Target, a bacterial GIY-YIG domain-containing protein: MERGGWTYIMTNKPRGVLYIGVTAHLAARVAQHREGLGSAFCRRYNLQRLVLAEPHSSIEEAIAREKALKAWKRAWKVALIEKVNPCWHDLADDIGLAS

Starting minibinder, 81 residues: MSDNEKAEAAIARLESERDAVEEAKESGANAKKMLKMHKKVAKSFEKIEAKGPLDRKQYVRMLKIFLRVDELVMEVIEREQ

Here is the predicted structure of the unmutated complex.
Amino acid sequence: MERGGWTYIMTNKPRGVLYIGVTAHLAARVAQHREGLGSAFCRRYNLQRLVLAEPHSSIEEAIAREKALKAWKRAWKVALIEKVNPCWHDLADDIGLAS
Amino acid sequence: MSDNEKAEAAIARLESERDAVEEAKESGANAKKMLKMHKKVAKSFEKIEAKGPLDRKQYVRMLKIFLRVDELVMEVIEREQ
Repeated sequence: MERGGWTYIMTNKPRGVLYIGVTAHLAARVAQHREGLGSAFCRRYNLQRLVLAEPHSSIEEAIAREKALKAWKRAWKVALIEKVNPCWHDLADDIGLAS
Repeated sequence: MSDNEKAEAAIARLESERDAVEEAKESGANAKKMLKMHKKVAKSFEKIEAKGPLDRKQYVRMLKIFLRVDELVMEVIEREQ
């Protein structure tokens, strides 16, 4: 049964290292990243700040978006984030996902 | 209407779509209907974001709306599995 998904971007600081991921469960996934359980890459660079989240009606659409974003130039990814989150606030705090 | 007023009106319509999802769930809608409604809300979200500009408070409000929709739809899907 097809279900929705999220394409999201984590960072360590404004204009910092970017990690692009996909999940069916945004809250749980962000919590994993903050606990150091997300990925080796995220642990290495301490990527705990959620700076972009895009909902999709299917996980397949979220995966397609992730693949597209990974192929984008860094400057395009930065512009995408800054369009809706110019100060690079941790959205997890704003949407009630932080403890 | 100013850009801010247009964004606020569009977000209010998105909130109504979330409320419709909740009402459908409470009325016993099956997973197929809930997924169809989820897709509609996702498209509405995309249209609002594309029109921009949104300030951060508006963007966060939209994210909260969709997280609630996601939760409602997921509860029905998991119940039917």

The site centered on the target's strand residues W6 and A53 to H56, bordered by helix residues such as L26, V84, L91, D94 and I95 and by loops carrying M1, R3, H25 and S57. The binder faced it with two helices. Helix 2 ran past target M1, S57, H56 and P55, while helix 3 lay across target W6, A53 and I95. All structures and effects described here were computed, and none was confirmed by experiment. Each mutant was compared with the parent, meaning the best design at that point.

The first mutant, Y to E at position 59 of the binder, was predicted to diminish binding. In the parent, this helix 3 tyrosine hydrogen-bonded to the backbone of target A53 and rested against target V84 and L91. The mutant could not be placed reliably on the target. A shorter, charged side chain probably could not replace a ring that both covered nonpolar surface and reached the backbone.

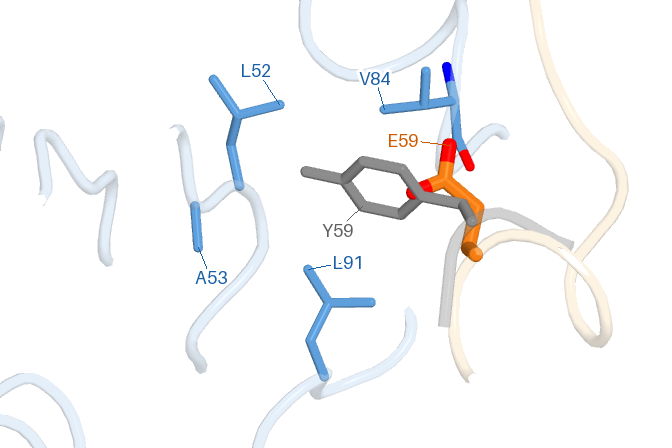
Y to E at position 59, overlaid on the parent's pose, with the old side chain in gray, the new one in orange and target L52, A53, V84 and L91 in blue. Dashes in these pictures mark polar contacts in a single prediction; only those that persist from model to model count as bonds in the text.

L to A at position 67 was disfavored by the calculation. From helix 3, the leucine had nestled among target W6, L26 and I95, and with alanine the binding mode became uncertain. A lone methyl group presumably left that hydrophobic patch underfilled.

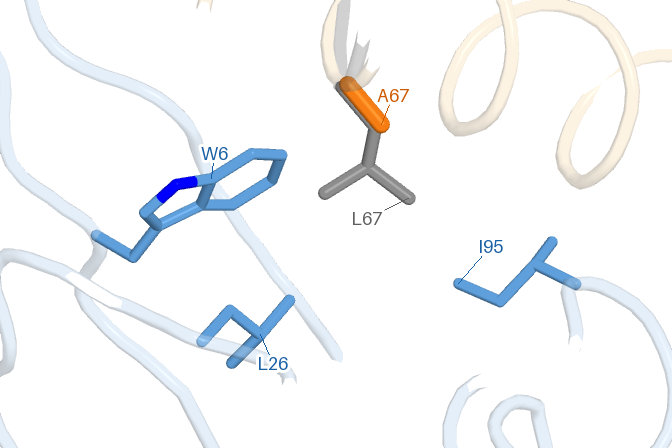
L to A at position 67, with target W6, L26 and I95.

With F to V at position 45, the modelled interaction got stronger, and this mutant became the parent. Both side chains reached from helix 2 to target P55. Elsewhere, binder E49 was no longer close to the like charge of target E54, but binder E46 approached target E61, and binder K39 lost its contact with target S57. These mixed shifts did not clearly explain the gain.

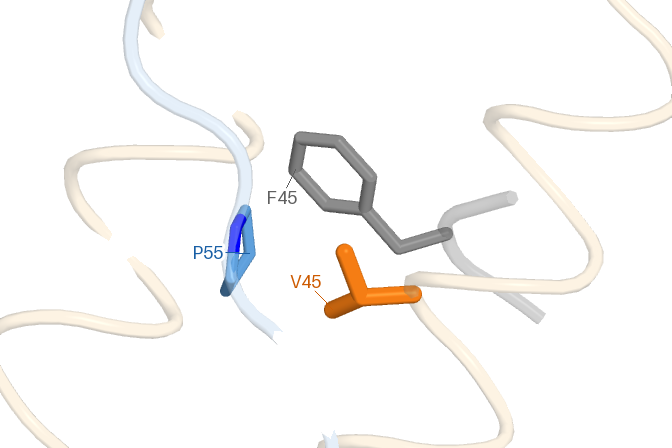
F to V at position 45, beside target P55.

F to M at position 66 was predicted to stabilize the complex and was carried forward. This helix 3 position lay against target W6 and P55 before and after the replacement. Since its partners were unchanged, the flexible methionine may simply have fitted between those two rigid rings more comfortably than phenylalanine did.

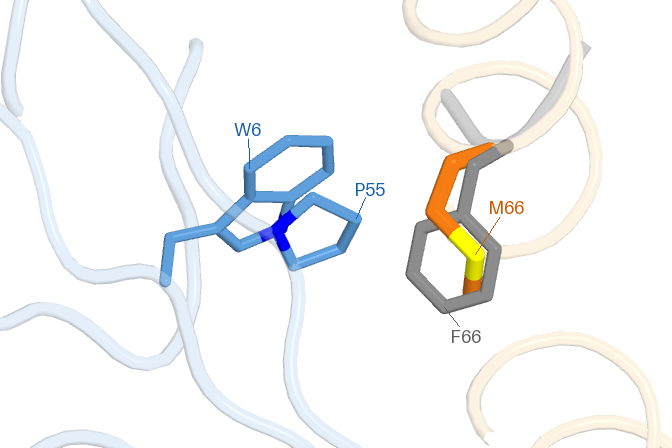
F to M at position 66, with target W6 and P55.

The replacement of K to H at position 43 was predicted to be harmful, so the parent kept its lysine. That helix 2 residue only grazed target S57 and E61, and histidine grazed S57 alone. Losing a positive charge near the acidic E61 might have cost some attraction, although such faint contacts offered little evidence.

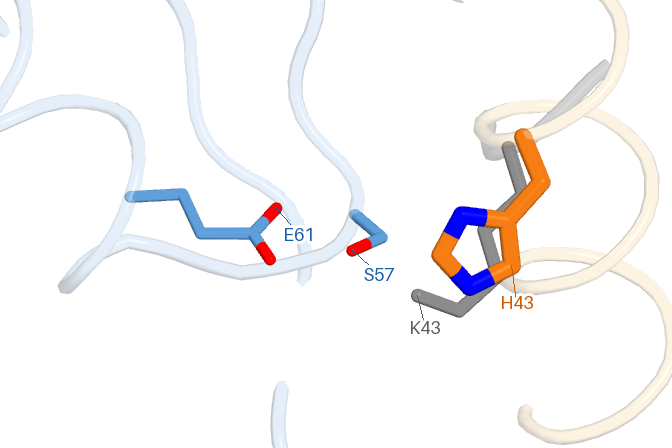
K to H at position 43, near target S57 and E61.

M to L at position 74 left predicted binding about the same and was not kept. Toward the end of helix 3, methionine touched target R3 and H25, whereas leucine reached only H25. The contact with R3 therefore seemed to contribute little.

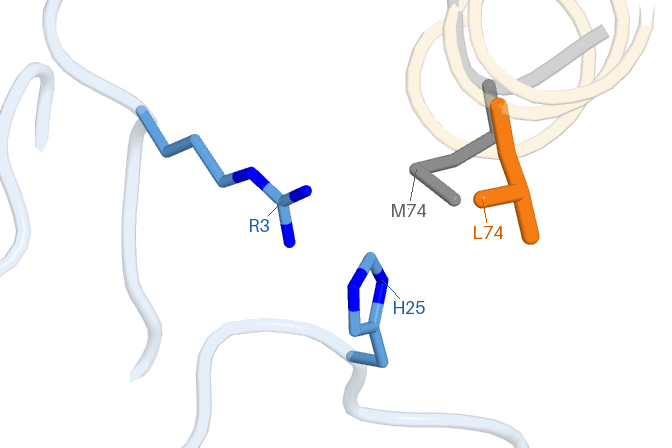
M to L at position 74, with target R3 and H25.

The calculation favored E to L at position 49, which passed into the parent. The helix 2 glutamate had made only glancing contact with target A53, E54 and P55, and leucine likewise just brushed E54 and P55. With no substantial new packing, the benefit plausibly came from taking a negative charge away from the neighborhood of target E54 and putting a nonpolar group near the proline.

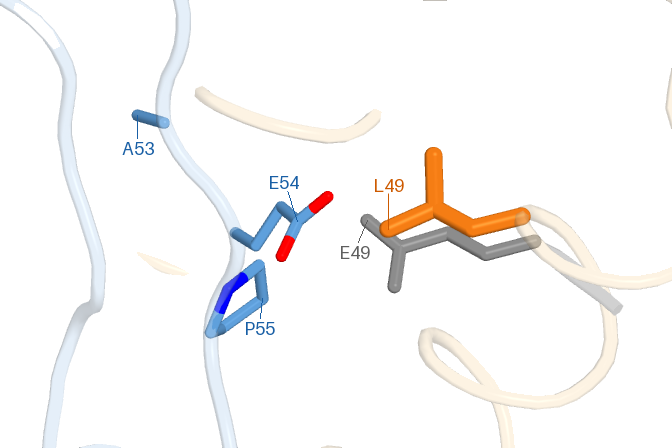
E to L at position 49, alongside target A53, E54 and P55.

L to F at position 63 was predicted to destabilize the complex severely. The leucine sat in the middle of helix 3's binding face, against target W6, A53 and I95, and no dependable arrangement emerged with phenylalanine. Both residues are hydrophobic, so the likely problem was the size and flat shape of the ring in a space that suited leucine.

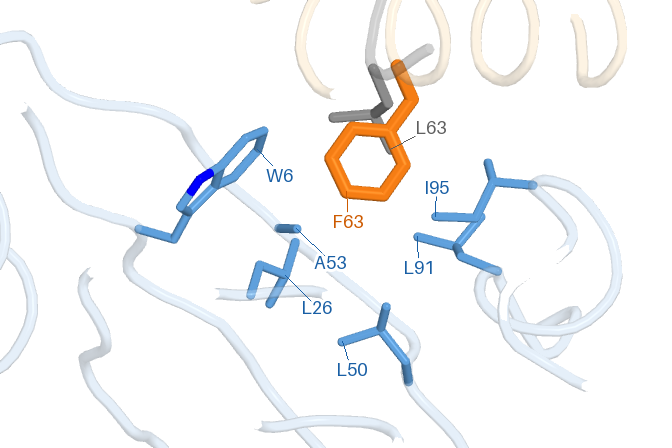
L to F at position 63, among target W6, L26, L50, A53, L91 and I95.

The modelled interaction got weaker with A to R at position 42, and alanine stayed. In the parent, this small helix 2 residue touched target S57. Arginine reached target G4, H56 and S57 and hydrogen-bonded to the backbones of G5 and H56. Binder E46 also gained packing and a hydrogen bond with target S57, and binder L49 settled on target P55, but binder D70 no longer packed against target W6. That loss, or the cost of confining a long charged side chain, may have outweighed all the added contacts.

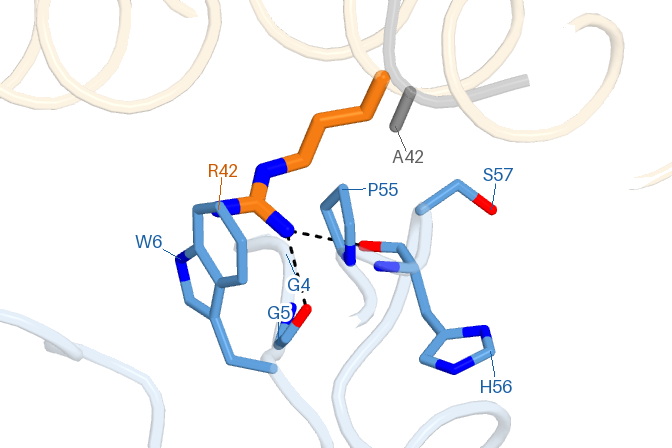
A to R at position 42, with target G4, G5, W6, P55, H56 and S57.

M to W at position 66 was strongly disfavored by the calculation. Methionine had fitted against target W6 and P55, whereas the tryptophan mutant had no reliable position on the target. Methionine thus ranked above both aromatic residues tried here, suggesting limited room in which a bulky, rigid indole was especially hard to accommodate.

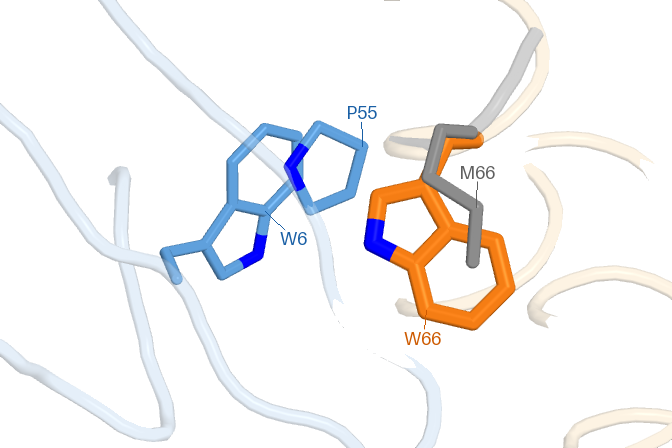
M to W at position 66, next to target W6 and P55.

V to F at position 45, a return to the starting residue, was predicted to boost binding and gave the new parent. The contact with target P55 persisted, while binder A42 gained contact with target H56 and binder K43 with target S57. The earlier preference for valine had been seen with F66 and E49 in the binder, and those positions now held M66 and L49. The better choice at position 45 apparently depended on these surroundings, though no mutant showed which replacement reversed it.

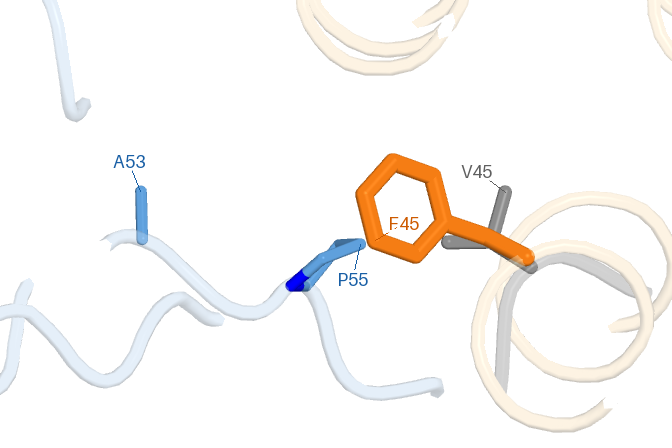
V to F at position 45, with target A53 and P55.

L to A at position 63 was predicted to diminish binding sharply. Without the leucine that had bridged target W6, A53 and I95, the complex could not be modelled with confidence. Taken together with the phenylalanine mutant, this pointed to a close requirement for shape, with alanine probably too small and phenylalanine too bulky.

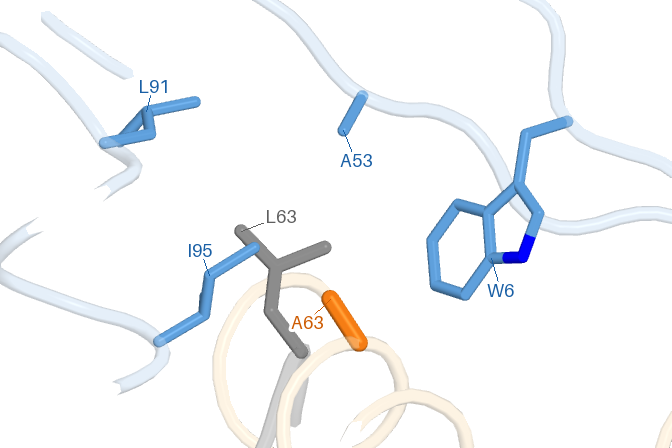
L to A at position 63, amid target W6, A53, L91 and I95.

Tried on the updated parent, M to L at position 74 was predicted to be harmless but brought no clear gain, and methionine remained. This time both residues touched only target H25. Binder K43 lost its contact with target S57, with no evident consequence.

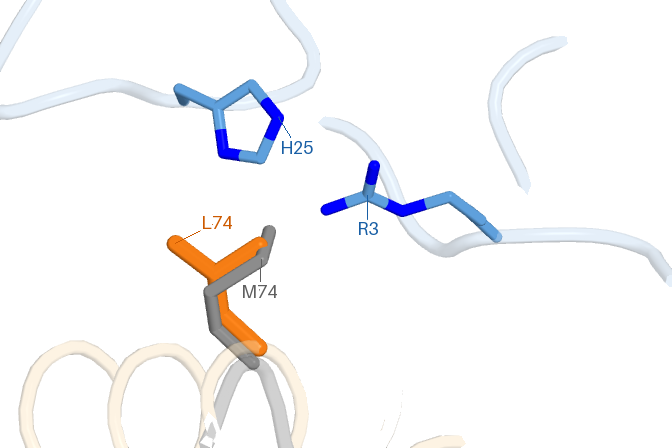
M to L at position 74, shown against target R3 and H25.

E to L at position 46 was predicted to be helpful and was adopted. The glutamate on helix 2 had no consistent partner on the target. Leucine lay against target H56, and binder A42 picked up a contact with target P55. A nonpolar side chain can cover a histidine ring without the cost of stripping water from a carboxylate, which probably let this position join the interface.

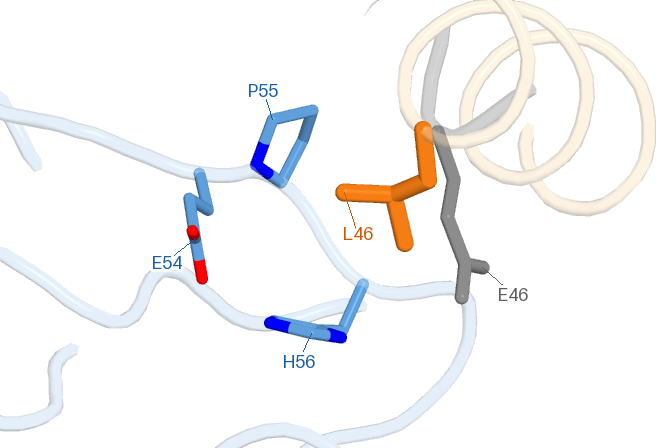
E to L at position 46, with target E54, P55 and H56.

With L46 in the parent, M to L at position 74 again made no appreciable difference to the modelled interaction and was left out. Leucine kept methionine's contact with target H25 and gave up the one with R3. The same outcome in three backgrounds suggested that either side chain was adequate at this edge of the site.

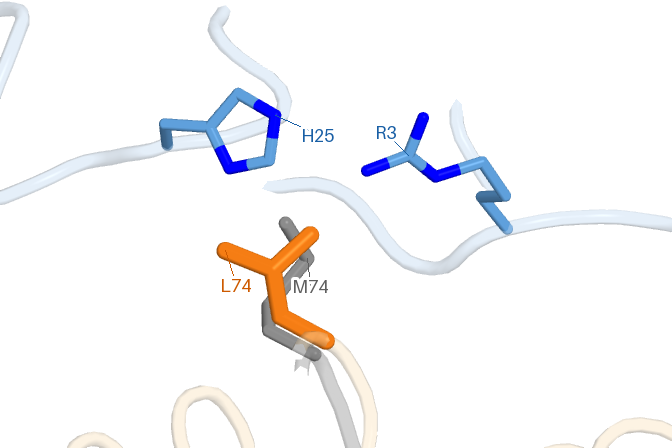
M to L at position 74, beside target R3 and H25.

K to Q at position 39 was neither favored nor disfavored by the calculation, so the parent was unchanged. The helix 2 lysine rested on target S57. Glutamine kept that contact, added a backbone hydrogen bond to S57 and also reached target M1. These additions involved loop residues and the chain's tip, whose likely mobility may have limited their value.

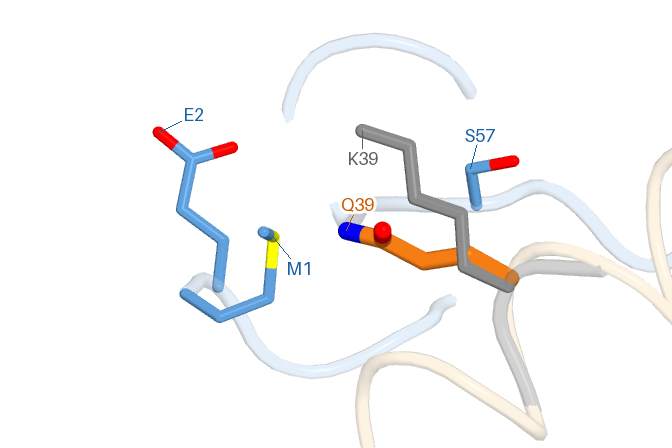
K to Q at position 39, with target M1, E2 and S57.

The best design overall carried E to L at position 46, E to L at position 49 and F to M at position 66, with phenylalanine restored at position 45. It was predicted to bind far better than the starting design, and its interface was modelled with confidence.

Final sequence: MSDNEKAEAAIARLESERDAVEEAKESGANAKKMLKMHKKVAKSFLKILAKGPLDRKQYVRMLKIMLRVDELVMEVIEREQ

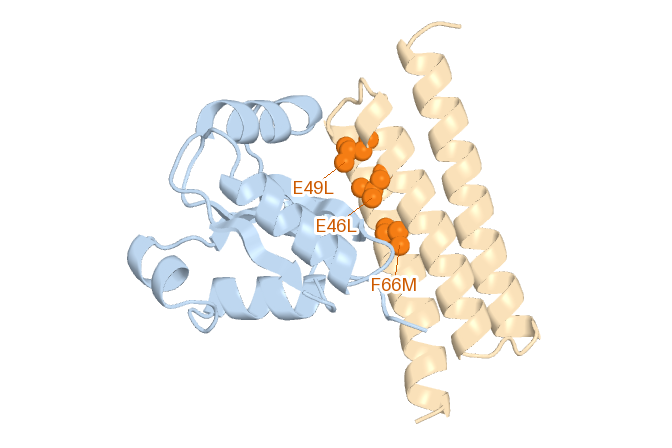
The whole final complex, with the target in pale blue, the binder in pale orange and the side chains that differ from the start as orange spheres.

For this target, the predictions favored a closely fitted hydrophobic face on binder helix 3. That meant leucine at position 63 against target W6, A53 and I95, leucine at 67 against target W6, L26 and I95, and flexible methionine at 66 against target W6 and P55. Tyrosine at 59 supplied both a ring for target V84 and L91 and a hydrogen bond to the target backbone. A salt bridge from binder R56 to target D94 and a hydrogen bond from binder D70 to target W6 flanked this core, though neither residue was tested by replacement.

On helix 2, the predictions favored leucine over glutamate at positions 46 and 49, opposite target H56 and E54, along with alanine over arginine at 42 and lysine over histidine at 43. Phenylalanine was preferred to valine at 45, on target P55, once the binder carried M66 and L49. Positions 39 and 74 tolerated the replacements tried. The choices to avoid, by these calculations, were aromatic bulk at 63 or 66, truncation to alanine at 63 or 67, an acidic residue at 59, and a long charged side chain at 42, even when it added contacts.